# A minibinder for the BolA-like protein of Coemansia

A methionine sits amid lysines and arginines on a helix of the BolA-like protein from Coemansia, offering a hydrophobic foothold on a positively charged surface. The starting design, a 92-residue minibinder, covered this helix and reached a neighbouring loop and strand. All structures and outcomes here were computed rather than measured, so real binding may differ.

Target sequence: MAIRRVSDAPRSATDGERHIYNKLLQGLSPTKLAVTDSSGGCGSMYVVEVEAECFRNISRVKQTMMVNRLLKDELKEMHGMRVLCSVPPATKP

Starting binder: SKEEKKIFAEILIPILEKKIEELAEKEGKEAIQELKDEILEIVEDYFEEYADEEAENLLENLMGMGPNLAEYKKKVIEQIKKIIEYLKKIVQ

Each variant was built on the best design so far and compared with it. Substitutions always refer to the binder.

## The target helix and its flanks

E48→H + L69→Y was predicted to be harmful and was dropped. On binder helix 2, E48 had formed a salt bridge with target K62, which histidine only grazed. In the binder's loop, tyrosine lay against target H79 as leucine had. The lost charge pair is a plausible cause, though the substitutions were not separated.

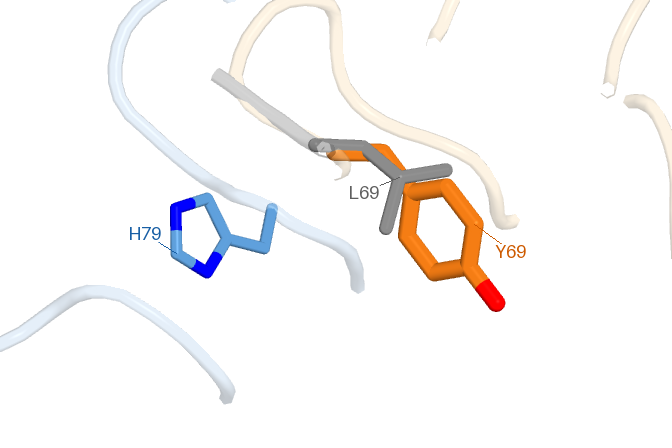
L69→Y beside target H79, with the old side chain in gray, the new one in orange and target residues in blue. Throughout, dashed lines are the polar contacts of just the one model drawn; only those that persist from model to model count as bonds in the text.

Predicted binding was reduced by E44→R + E60→L, which was set aside. Position 44, on helix 2, still touched target M65, but its salt bridge with target R69 became a meeting of like charges. On helix 3, leucine kept contact with target R60 and T64 but could not pair with the arginine's charge. Either change could have been costly.

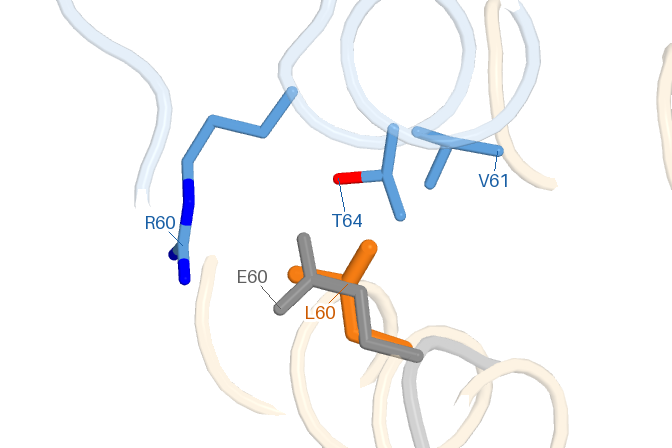
E60→L with target R60, V61 and T64.

L59→F + A70→P brought a predicted gain and became the best design so far. On helix 3, leucine had touched target V61, whereas the larger phenylalanine also reached M65. In the loop, proline rested against target H79, where alanine had made no lasting contact. Both additions may have helped, even as binder E56 and M63 lost touch with V61.

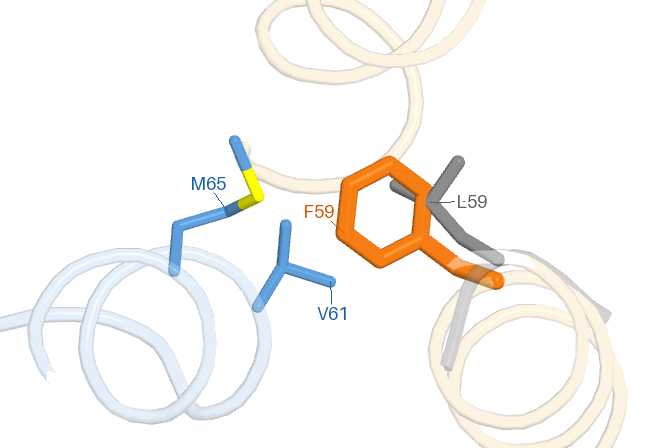
L59→F with target V61 and M65.

E48→D was predicted to stabilize the complex and was carried forward. Glutamate had lain against target S59 and K62, forming a salt bridge with the lysine. Aspartate gave up that bridge but stayed against K62 and hydrogen-bonded to S59, while binder M63 gained contact with target V83. The shorter side chain seemed better placed to meet the serine.

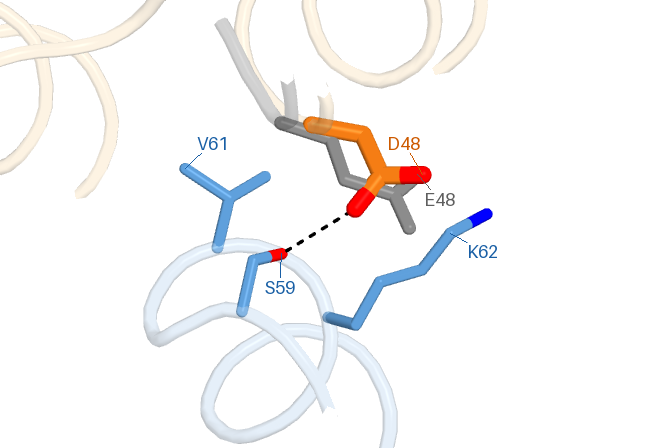
E48→D with target S59, V61 and K62.

E41→Y gave a predicted loss and was discarded. This helix 2 glutamate had only brushed target R69, and tyrosine found no steady partner. Binder E44 and M63 also lost contact with target V61 and V83, respectively. Removing an acid near a basic surface may have mattered, but the contacts offered no firm explanation.

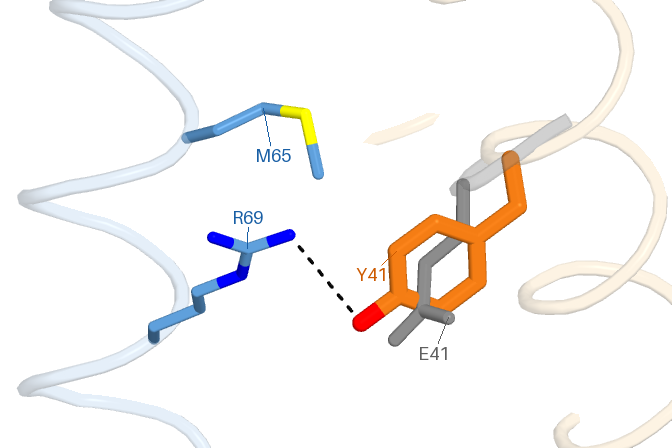
E41→Y with target M65 and R69.

E44→N + D48→E was predicted to destabilize the complex greatly and was not kept. Neutral asparagine still touched target M65 but lost E44's contact with V61 and its salt bridges to K62 and R69. Restoring glutamate at 48 removed the hydrogen bond to target S59. Two neighbouring polar anchors thus weakened together, which may explain the size of the drop.

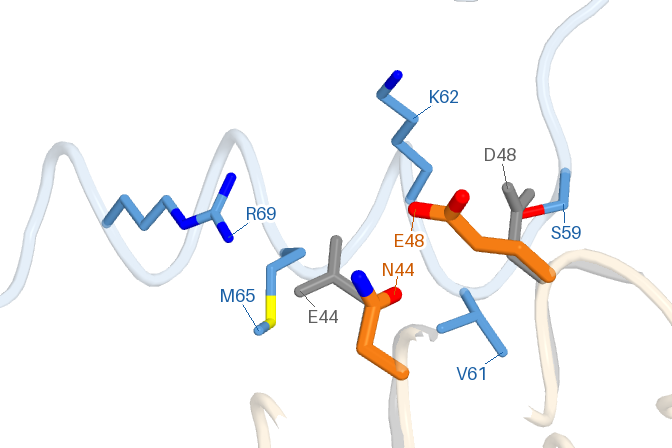
E44→N + D48→E with target S59, V61, K62, M65 and R69.

## Around the target's loop and helical face

With G64→K + N68→T, predicted binding was essentially unchanged, and the pair was not adopted. At the end of helix 3, lysine preserved glycine's backbone hydrogen bond with target M81. In the binder's loop, threonine lost asparagine's bond to the target E77 backbone but bonded with M78 and H79. Much of this pairing used backbone atoms, which probably explains the tolerance.

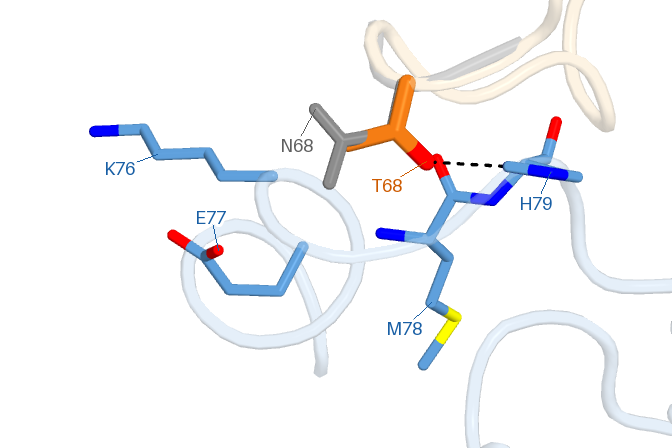
Binder N68→T with target K76, E77, M78 and H79.

Q33→F + D37→E, both on helix 2, was predicted to be helpful and became the best design so far. Glutamine had touched only target K76, whereas phenylalanine spread across K72, L75 and K76, where leucine and the lysines' carbon chains can accommodate a ring. Aspartate had scarcely reached target K72, while the longer glutamate lay against it and hydrogen-bonded to target N68. Binder E34 also gained salt bridges to both lysines. The benefit could not be assigned to either substitution alone.

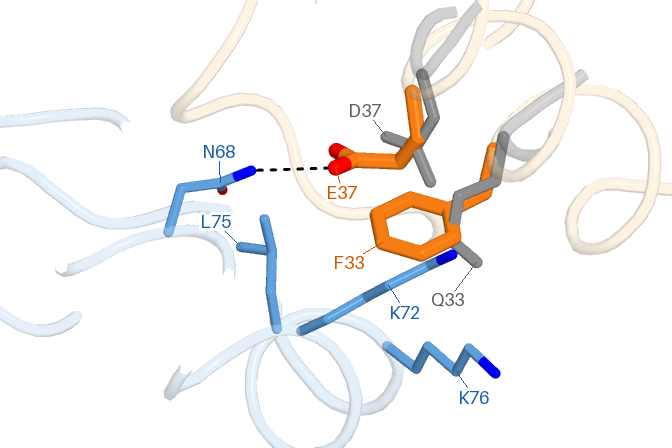
Q33→F + D37→E with target N68, K72, L75 and K76.

A predicted loss followed F47→L + M63→Q, so neither was retained. On helix 2, leucine kept phenylalanine's contact with target V61. On helix 3, methionine had nestled among target T64, M65, N68 and V83. Glutamine hydrogen-bonded to T64 but left M65 and V83, perhaps a poor trade in a partly hydrophobic hollow, although the smaller residue at 47 may also have contributed.

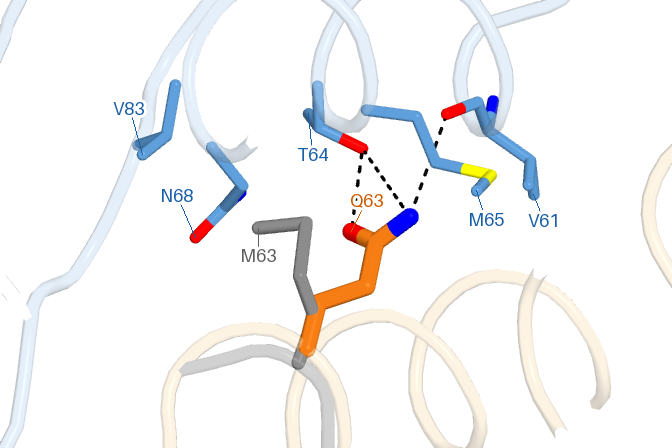
M63→Q with target V61, T64, M65, N68 and V83.

L69→A was predicted to be harmless but offered no advantage, so leucine stayed. Alanine still touched target H79, although binder P70 no longer did. A large side chain appeared unnecessary at this loop position.

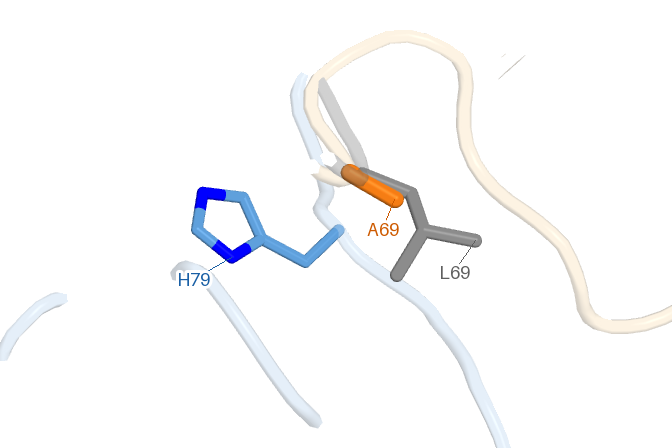
L69→A with target H79.

E44→K + G66→K was predicted to be severely harmful and was rejected. The complex could not be modelled reliably, leaving the new contacts unknown. Previously, E44 had paired with target K62 and R69, and G66 in the loop had bonded with the H79 backbone. Lysine could repel the basic helix at 44 or crowd the loop at 66.

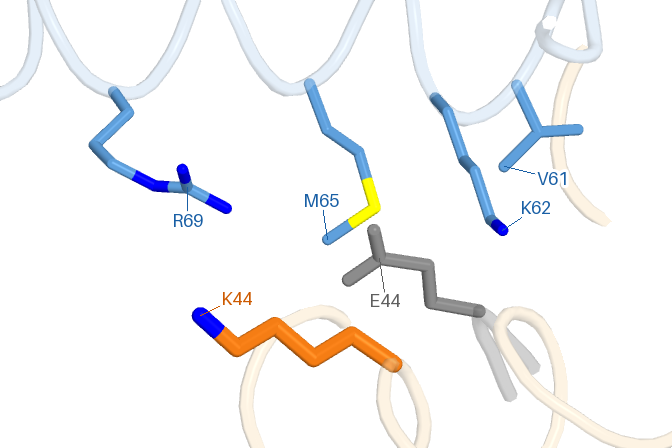
E44→K with target V61, K62, M65 and R69.

## The rim of the interface

E56→D + L69→M left predicted binding about the same and was not taken up. On helix 3, the shorter acid still touched target R60 but lost its salt bridge, while methionine took over leucine's contact with target H79. That bridge may have been dispensable because binder E60 also paired with R60.

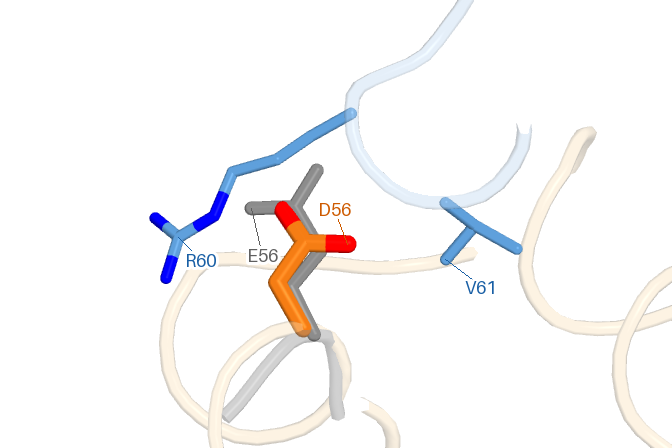
E56→D with target R60 and V61.

L40→T + P67→G was predicted to be neutral, and the best design so far stood. On helix 2, threonine touched target M65 as leucine had. In the loop, proline's contact with target K76 gave way to glycine backbone bonds with L75, K76 and M78. Binder E37 lost its bond to target N68, so gains and losses may have balanced.

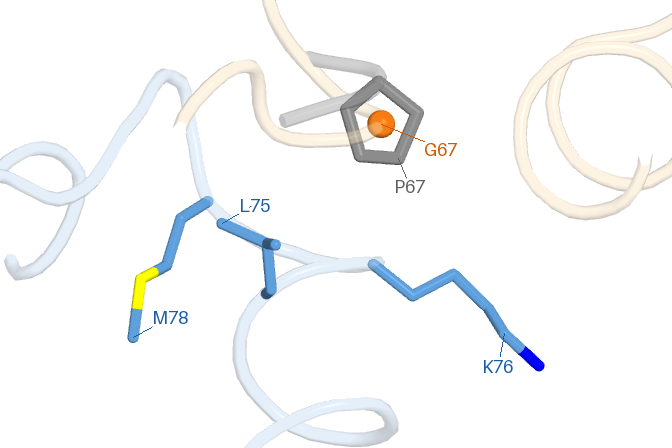
P67→G with target L75, K76 and M78.

F33→P + F47→M produced a large predicted loss and was abandoned. Methionine kept the contact with target V61, but proline lost all of the ring's contacts with target K72, L75 and K76. Binder E34 also lost its salt bridges, and E37 its hydrogen bond. Proline lacks a backbone NH and may have distorted helix 2, though it was not tested alone.

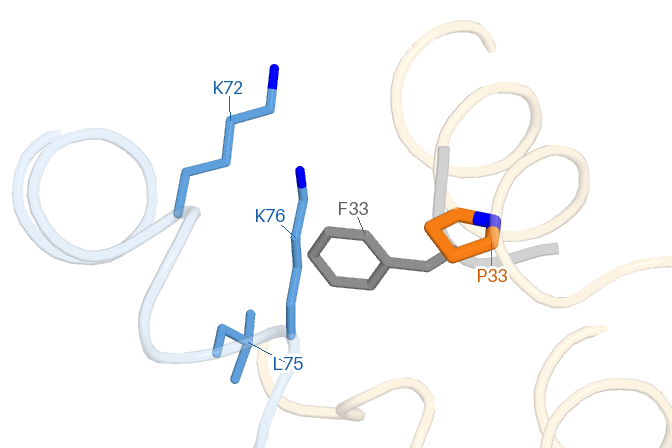
F33→P with target K72, L75 and K76.

P67→W + P70→Q was predicted to destabilize the complex, and both loop prolines stayed. Tryptophan kept the contact with target K76, added one with L75 and made backbone bonds with L75 and M78, but glutamine lost proline's contact with H79. Binder F33 parted from K76, and E34 lost both salt bridges, suggesting that the bulky ring displaced useful neighbours.

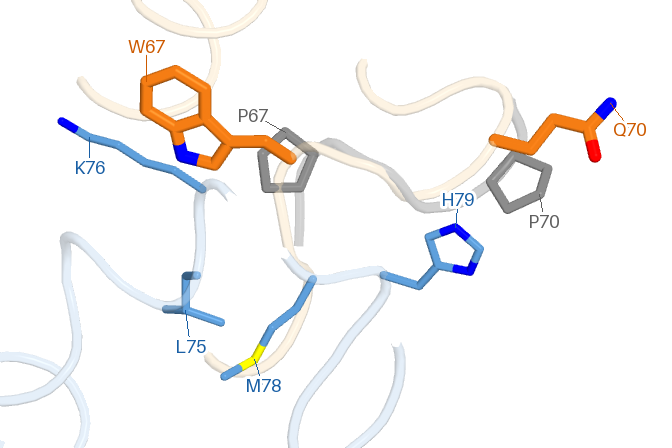
P67→W + P70→Q with target L75, K76, M78 and H79.

A31→E made no appreciable difference to predicted binding and was left out. Neither side chain at this helix 2 position steadily touched the target, so the added charge apparently had no partner.

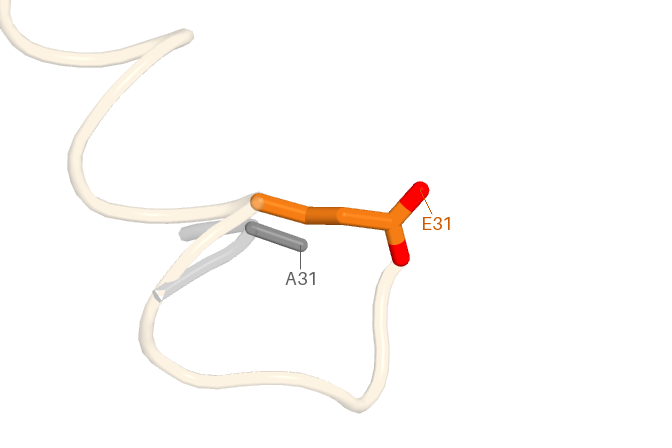
A31→E, with no target residue close enough to be drawn.

D48→S was predicted to be harmless, without displacing the best design so far. Serine kept the hydrogen bond to target S59 and the contact with K62, and also touched V61. Here a short hydrogen-bonding side chain seemed to matter more than charge.

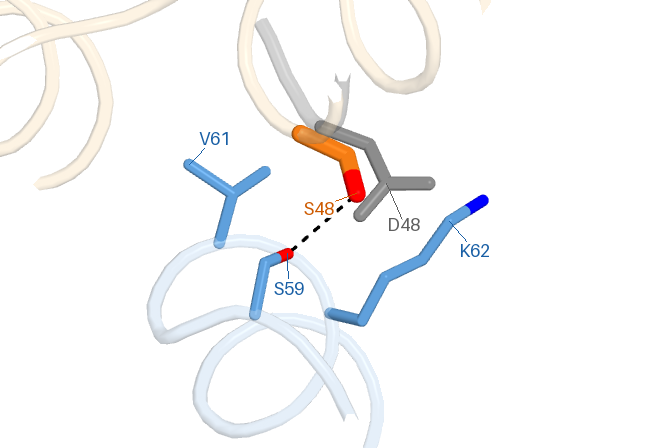
D48→S with target S59, V61 and K62.

## The whole interface

The best design overall carried Q33→F + D37→E + E48→D + L59→F + A70→P. Its predicted binding was greatly improved over the start, and its interface was modelled with confidence.

Final binder: SKEEKKIFAEILIPILEKKIEELAEKEGKEAIFELKEEILEIVEDYFDEYADEEAENLFENLMGMGPNLPEYKKKVIEQIKKIIEYLKKIVQ

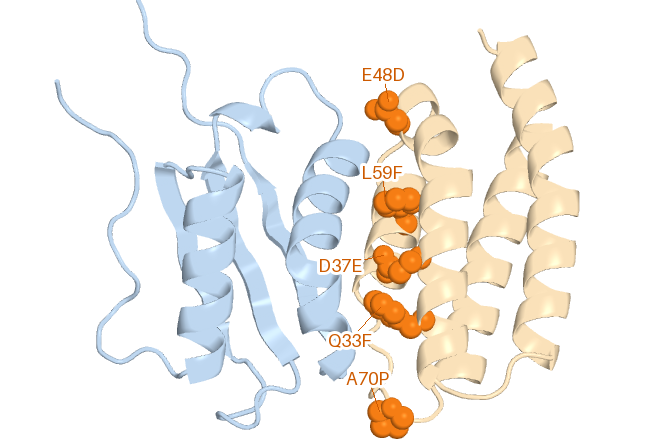
The final complex, with the target in pale blue, the binder in pale orange and side chains that differ from the start as orange spheres.

The predictions favor a hydrophobic core ringed by acids, although many positions were changed only in pairs. Binder F47, F59 and M63 covered the target's V61, M65 and V83 between them, and F33 covered the patch around L75. Around these, the favored arrangement has glutamates at binder 34 and 37 facing target K72, at 44 facing K62 and R69, and at 60 facing R60. Position 48 suits a short aspartate or serine that can bond to target S59.

The binder's loop is best kept paired with the target backbone around H79, with glycine at 66 and proline at 70 as the safer choices, while 31 and 69 appear more permissive. The predictions argue against removing or reversing the charge at 44, and against tyrosine at 41. They also counsel caution with proline at 33, a polar residue at 63 and a bulky ring at 67.